# Tuning a minibinder against a NIPSNAP domain protein

The target is a NIPSNAP domain-containing protein from unclassified Euryarchaeota, and its sequence here may represent a single domain.

Target sequence: MLYIWTAELKEGKEKEYKAWSLKNMAEYKKRAPTGWKLVGAYGTTMALAKFDVAWIWQFRKWSDVDAFFDLEDKVLDKLMDEENKFLLPGTTRGVVIREMEDWLMPITRVRKK

Starting binder, a 66-residue minibinder: SPLDDPGDPEGFRRYVNFIADAMERNGWPDHLVRRVRDAADAGDAEARRLAKEWFRRFPLDVDYPQ

The predicted pose of the binder on its target:
Amino acid sequence: MLYIWTAELKEGKEKEYKAWSLKNMAEYKKRAPTGWKLVGAYGTTMALAKFDVAWIWQFRKWSDVDAFFDLEDKVLDKLMDEENKFLLPGTTRGVVIREMEDWLMPITRVRKK
Amino acid sequence: SPLDDPGDPEGFRRYVNFIADAMERNGWPDHLVRRVRDAADAGDAEARRLAKEWFRRFPLDVDYPQ
Repeated sequence: MLYIWTAELKEGKEKEYKAWSLKNMAEYKKRAPTGWKLVGAYGTTMALAKFDVAWIWQFRKWSDVDAFFDLEDKVLDKLMDEENKFLLPGTTRGVVIREMEDWLMPITRVRKK
Repeated sequence: SPLDDPGDPEGFRRYVNFIADAMERNGWPDHLVRRVRDAADAGDAEARRLAKEWFRRFPLDVDYPQ
């Protein structure tokens, strides 16, 4: 399963955000909760999208979302506070997408087996 | 944001339950929906802190009428 997080940037912050993201990407990777993997961070090209930046994460099972909900990490919280300064308020979005084979199938805890 | 106003406990409860309803309609696991509803029902400072961190770290693409 993939989690796709998107946001719009404040006008004129693109170069600063790129530099900040590259500087801190390793720390985001390191602090991923159990079962989560950073696929990458991306910026849009050609300005036709409703977002400027995306971070894509992979997780394997729905109990990995519990690990995200249970996460207590002050270093990550500080990083997210820094990141938020570049973002246009109210533009963060998140979506979970599933492999086509699993699409429309019921979601249960038994799947973690 | 309804998550930031401790003087509006009903606003908090409505918003967090609105998110839980959306999760349920989209087939999220029952125990995750229950965790979100439990925070709405508790409505205390810890529940507000947790909900803020959950939806900051895992924002959902839902239309909430303002």

The site on the target spans helix, strand and loop. Its helices contribute the hydrophobic W62, V65, F68, F69, L76 and M80, alongside the acidic D66, D70 and D77. The strands supply Y3, W5 and the stretch from R93 to V96, while the loops add W36, L71, E72, D73, T92 and several residues between P106 and K112.

All structures and outcomes here come from computation, not from experiment. Every mutation is in the binder, and each trial builds on and is compared with the current lead, the best design so far. At first this is the starting binder, which the prediction cannot place reliably on the target.

## Trial 1: L32A

L32A ranks lower than the starting binder. It trims a hydrophobic side chain in helix 2 to a methyl group, leaving less surface to bury. Neither version has a dependable pose, so no particular contact can be blamed.

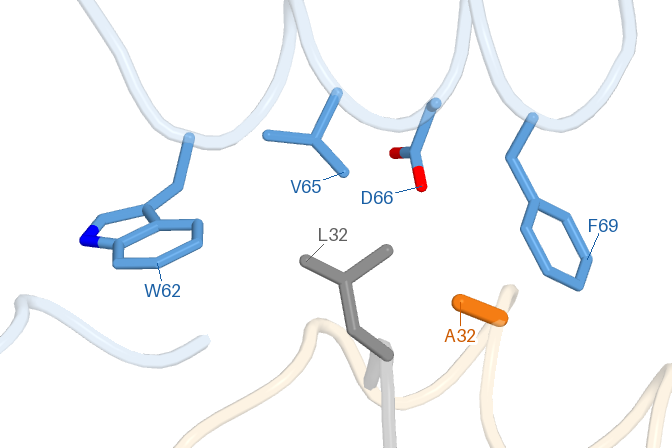
L32A near target W62, V65, D66 and F69, with the old side chain in gray, the new one in orange and target residues in blue. Dashes in these pictures mark polar contacts in a single prediction; some don't hold up in repeat predictions, and the text doesn't count them.

## Trial 2: V36A+D61T

With V36A+D61T, predicted binding is weaker. One mutation shrinks a hydrophobic residue in helix 2, and the other removes a negative charge from the loop after helix 3. The placement remains uncertain, and their effects cannot be separated.

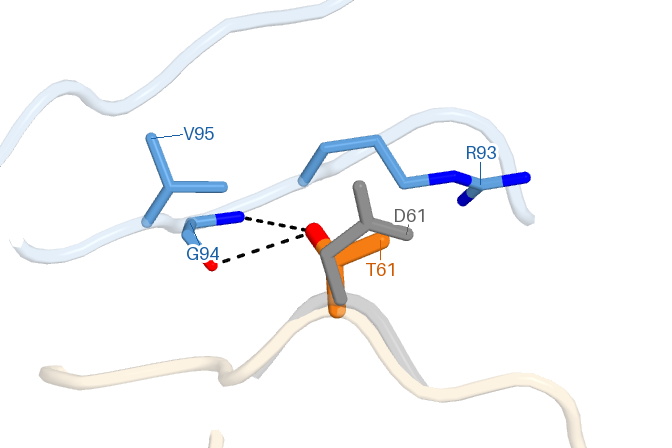
D61T beside target R93, G94 and V95.

## Trial 3: W28F+F58M

W28F+F58M ranks about level with the current lead. Contacts do emerge for both loop residues: F28 rests against target W62, and M58 lies among target Y3, W36, V65 and F68. These are chemically sensible hydrophobic pairings, but they bring no clear gain, and the pair is not kept.

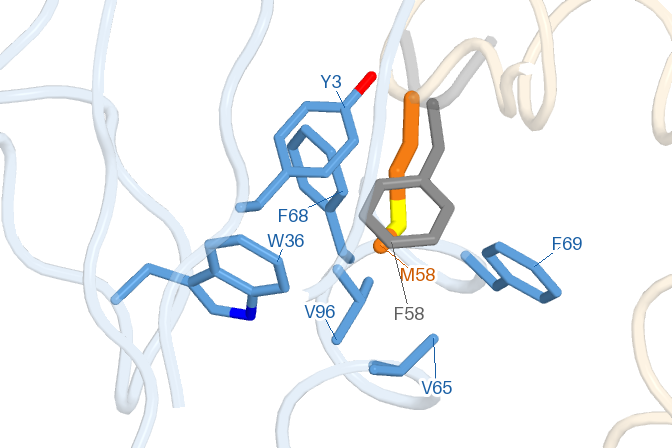
F58M among target Y3, W36, V65, F68, F69 and V96.

## Trial 4: R56Y+F58V

R56Y+F58V comes out behind in the prediction. Helix 3 trades a positive charge for an aromatic ring, while loop position 58 gets a short, branched side chain. With no reliable pose before or after, contacts offer no explanation.

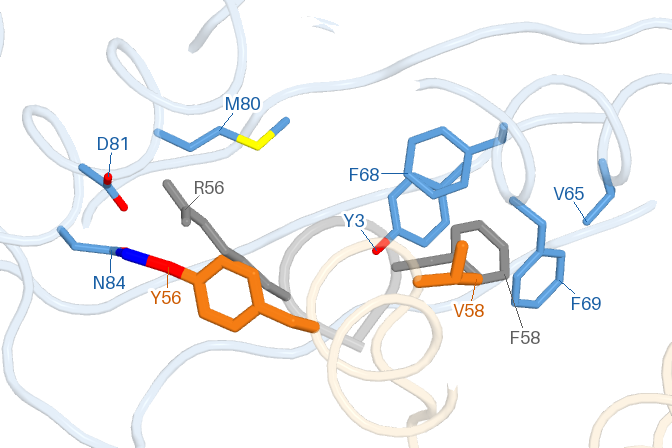
R56Y+F58V, with target Y3, V65, F68, F69, M80, D81 and N84.

## Trial 5: P29F

P29F ranks worse. Proline restrains the backbone in the loop leading into helix 2, and phenylalanine gives up that restraint while adding bulk. This may unsettle the loop, though the pose is too uncertain to tell.

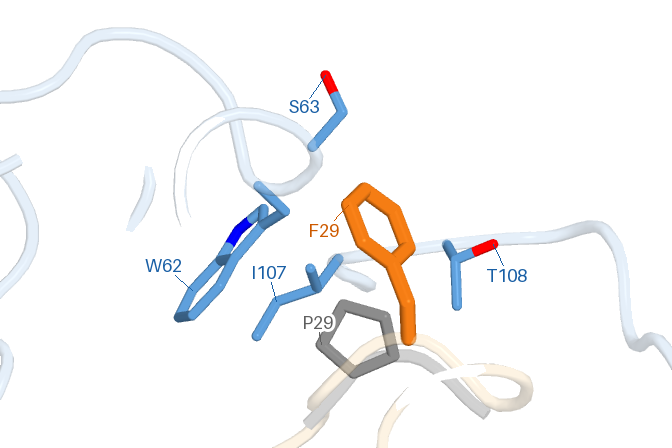
P29F near target W62, S63, I107 and T108.

## Trial 6: P29Y+R49N

Predicted binding is weaker for P29Y+R49N, which also lacks a settled placement. A second aromatic residue at position 29 echoes trial 5, but the loss of a positive charge from helix 3 could equally be responsible. The starting binder remains the current lead.

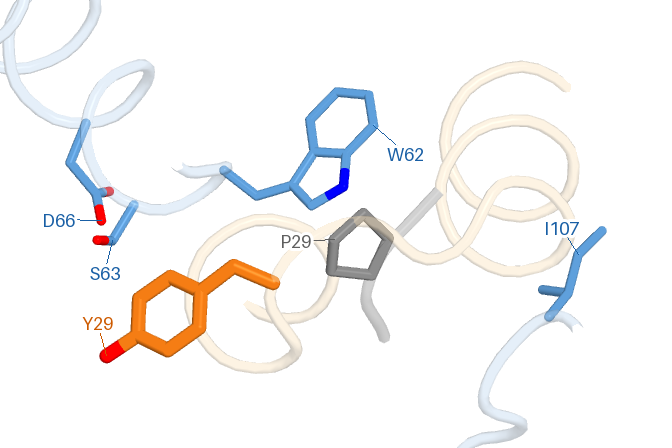
P29Y near target W62, S63, D66 and I107.

## Trial 7: R25A

R25A ranks higher and becomes the current lead. The binder now has a defined pose, yet A25, in helix 1, makes no consistent contact with the target. The benefit is presumably indirect: alanine favors helices and may help the binder hold a suitable shape.

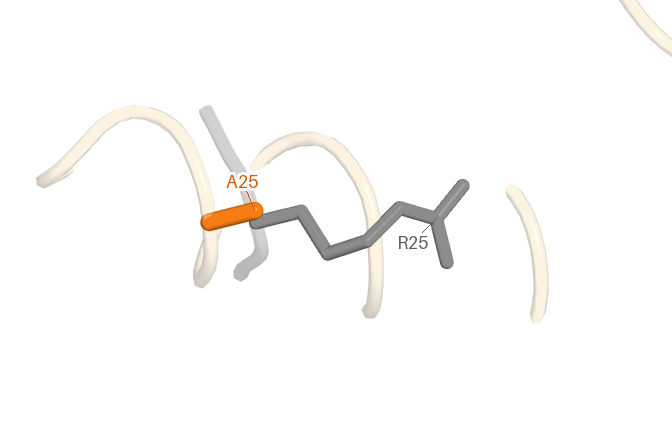
R25A, with no target residue close enough to be drawn.

## Trial 8: L32H+L60M

L32H+L60M falls far behind in the prediction, and the pose becomes unreliable again. In the current lead, binder L32 nestles against target W62, V65 and F69, whereas loop residue L60 only grazes target Y3, G94 and V96. A polar histidine on that hydrophobic patch is the likelier culprit, although the two mutations are not tested apart.

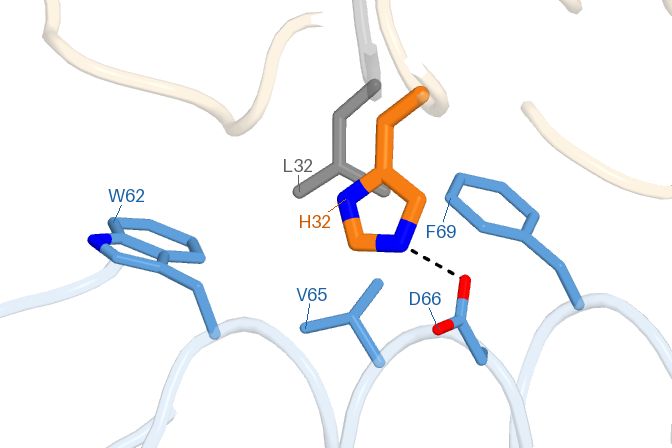
L32H against target W62, V65, D66 and F69.

## Trial 9: E53K+F58M

Predicted binding is stronger with E53K+F58M, and both mutations are carried forward. Binder E53, in helix 3, sits close to the like charges of target E72 and D77. Lysine replaces that repulsion with a salt bridge and packing against E72, and it hydrogen bonds to the backbone of target F69 and L71.

Meanwhile, M58 keeps the phenylalanine's contacts with target Y3, W36 and F68 but loses V96. The charge reversal has the more obvious rationale, but this trial alone cannot divide the credit.

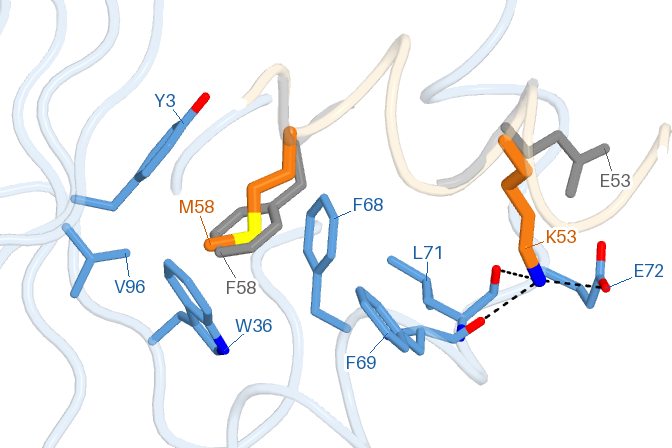
E53K+F58M, with target Y3, W36, F68, F69, L71, E72 and V96.

## Trial 10: M58F

M58F, which restores the original residue while retaining K53, ranks far worse. The ring touches target V65 and F69 in addition to Y3, W36 and F68, but the whole pose shifts. Binder W28 leaves target W62 and V96 for F69, and binder P29 also loses W62. New hydrogen bonds from binder R57 to target Y3 and F68 evidently do not compensate.

So methionine matters in its own right, perhaps because a flexible chain fits this pocket without displacing the rest of the binder.

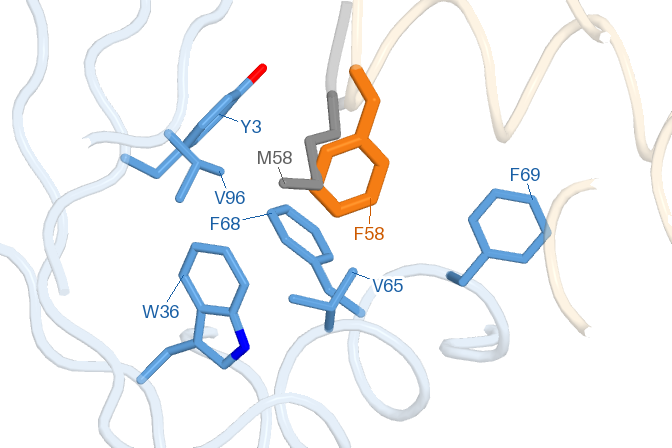
M58F among target Y3, W36, V65, F68, F69 and V96.

## Trial 11: W28M

With W28M, predicted binding is much weaker. The loop tryptophan spans target W62 and V96, while methionine reaches only W62. Binder L32 picks up a contact with target D66, but the broad indole ring seems hard to replace.

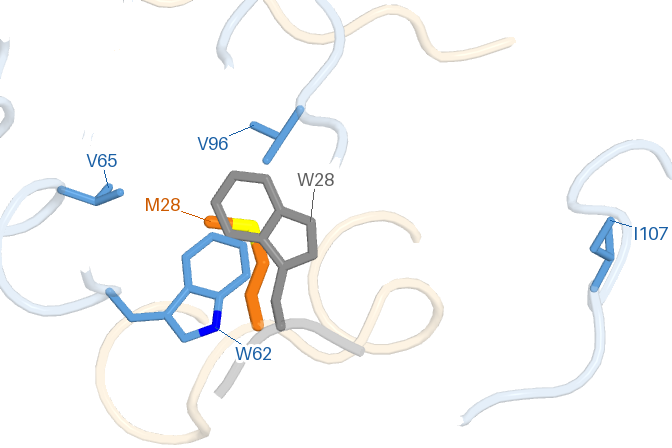
W28M near target W62, V65, V96 and I107.

## Trial 12: L50Q+R56I

L50Q+R56I comes out ahead in the prediction and takes over as the current lead. Neither of these helix 3 positions touches the target consistently beforehand. Q50 now hydrogen bonds to target E72, while I56 still makes no lasting contact.

Elsewhere, binder D21 gains packing and a salt bridge with target K112, and binder E46 comes near the like charge of E72. Binder K53 stops packing against E72, and binder R57 loses a hydrogen bond to the target's L71 backbone. The glutamine's bond is a plausible source of the gain, but I56 may contribute indirectly.

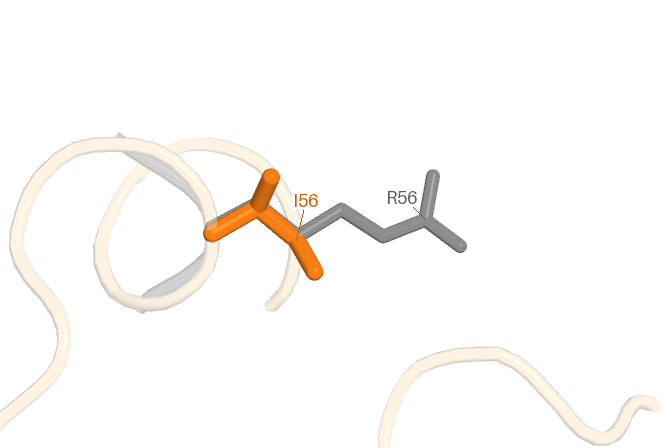
R56I, which has no target residue near enough to show.

## Trial 13: K53R

K53R ranks lower, despite preserving the charge. Arginine keeps the hydrogen bonds to the backbone of target F69 and L71 and lies against E72, but the salt bridge to E72 disappears. Binder D21 also loses target K112, while binder R57 regains its bond to L71. Lysine's compact amino group may be better placed to serve both the backbone and the carboxylate.

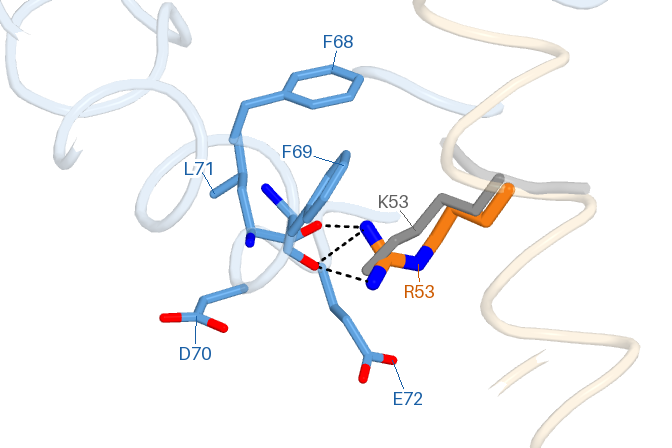
K53R beside target F68, F69, D70, L71 and E72.

## Trial 14: L32E+K53P

L32E+K53P ranks far lower and leaves no trustworthy pose. Glutamate puts a charge where leucine meets target W62, V65 and F69. Proline removes the lysine's salt bridge and hydrogen bonds, and it may distort helix 3. Either could be enough to explain the drop.

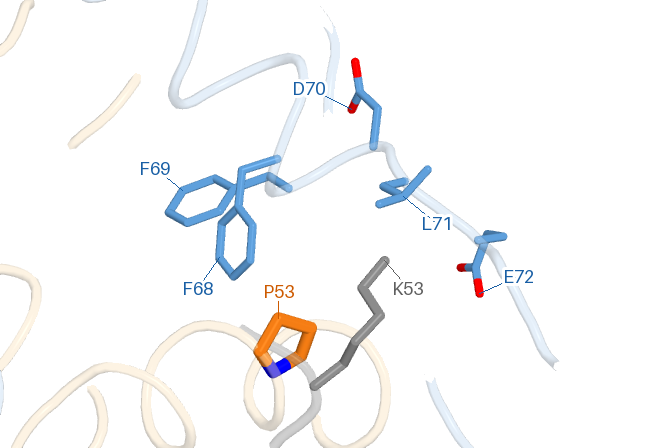
K53P laid onto the earlier design's pose, with target F68, F69, D70, L71 and E72.

## Trial 15: W28I+R57K

Predicted binding is much weaker for W28I+R57K. In helix 3, K57 reproduces the arginine's packing on target F68 and M80 and its salt bridge with D77. I28, however, holds target W62 and loses V96, and binder L32 gains D66, just as with W28M. Binder D21 also stops packing on target K112, and binder E46 moves away from E72. The parallel with trial 11 points to the missing tryptophan, without clearing K57.

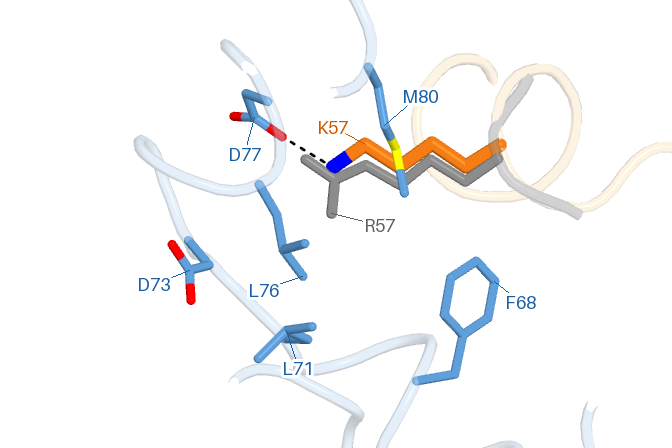
R57K beside target F68, L71, D73, L76, D77 and M80.

## Trial 16: E24H

E24H leaves the ranking essentially unchanged and is not adopted. Neither residue at this helix 1 position engages the target consistently. Binder D21 loses its packing and salt bridge with target K112 at no evident cost, which suggests that this pairing is dispensable.

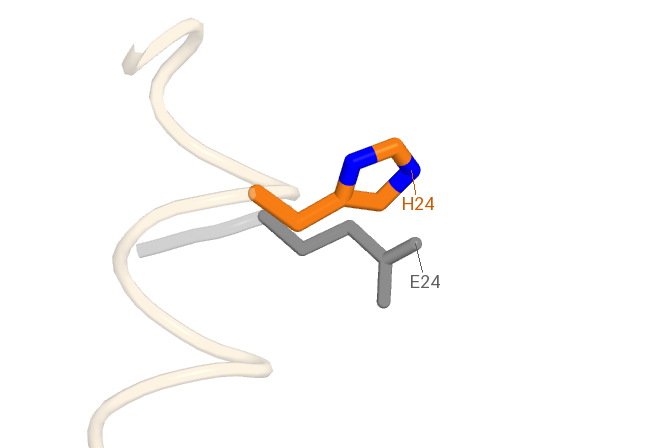
E24H, with no target residue within drawing range.

## Trial 17: M58F

M58F, now in the design carrying Q50 and I56, ranks worse. Phenylalanine retains target Y3 and F68, adds a backbone hydrogen bond to Y3, and exchanges W36 for M80. The link from binder D21 to target K112 also goes, though trial 16 suggests that matters little. The contacts differ from those in trial 10, but both results are consistent with a rigid ring fitting less comfortably than methionine.

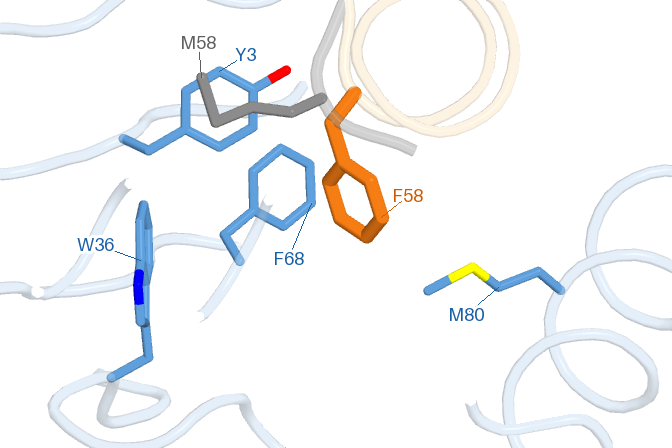
M58F among target Y3, W36, F68 and M80.

## What the predictions favor

The best design is the one from trial 12, carrying R25A+L50Q+E53K+R56I+F58M. It ranks far higher than the starting binder and has a confidently predicted interface.

Final sequence: SPLDDPGDPEGFRRYVNFIADAMEANGWPDHLVRRVRDAADAGDAEARRQAKKWFIRMPLDVDYPQ

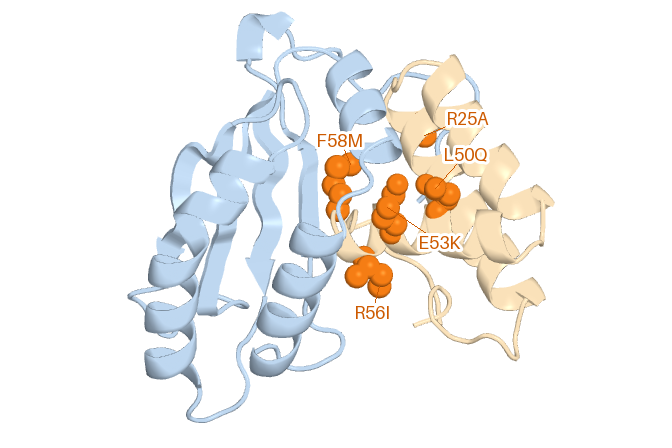
The whole final complex, with the target in pale blue, the binder in pale orange and side chains that differ from the start as orange spheres.

On the target's hydrophobic surface, the predictions favor a broad tryptophan at binder position 28, spanning W62 and V96, and a flexible methionine at 58, among Y3, W36 and F68. Binder L32 covers target W62, V65 and F69, supported by binder P29 on W62 and binder V36 and W54 on F69. Binder P59 and D61 add backbone hydrogen bonds to target Y3 and G94, although P59 is never varied and D61 only in a pair.

Along the acidic edge, the modelled interface uses positive charges and hydrogen bond donors. Binder K53, R49 and Q50 converge on target E72, binder R57 pairs with D77, and binder H31 and R35 meet D66, with R35 also reaching D70. Of these, lysine at 53 has the most direct support. Away from the interface, alanine is preferred to arginine at binder position 25.

The predictions argue against smaller aliphatic side chains at binder position 28, phenylalanine at 58, and arginine at 53. With less certainty, they also discourage an acid or proline at 53, aromatic replacements for P29, and small, polar or charged residues at 32.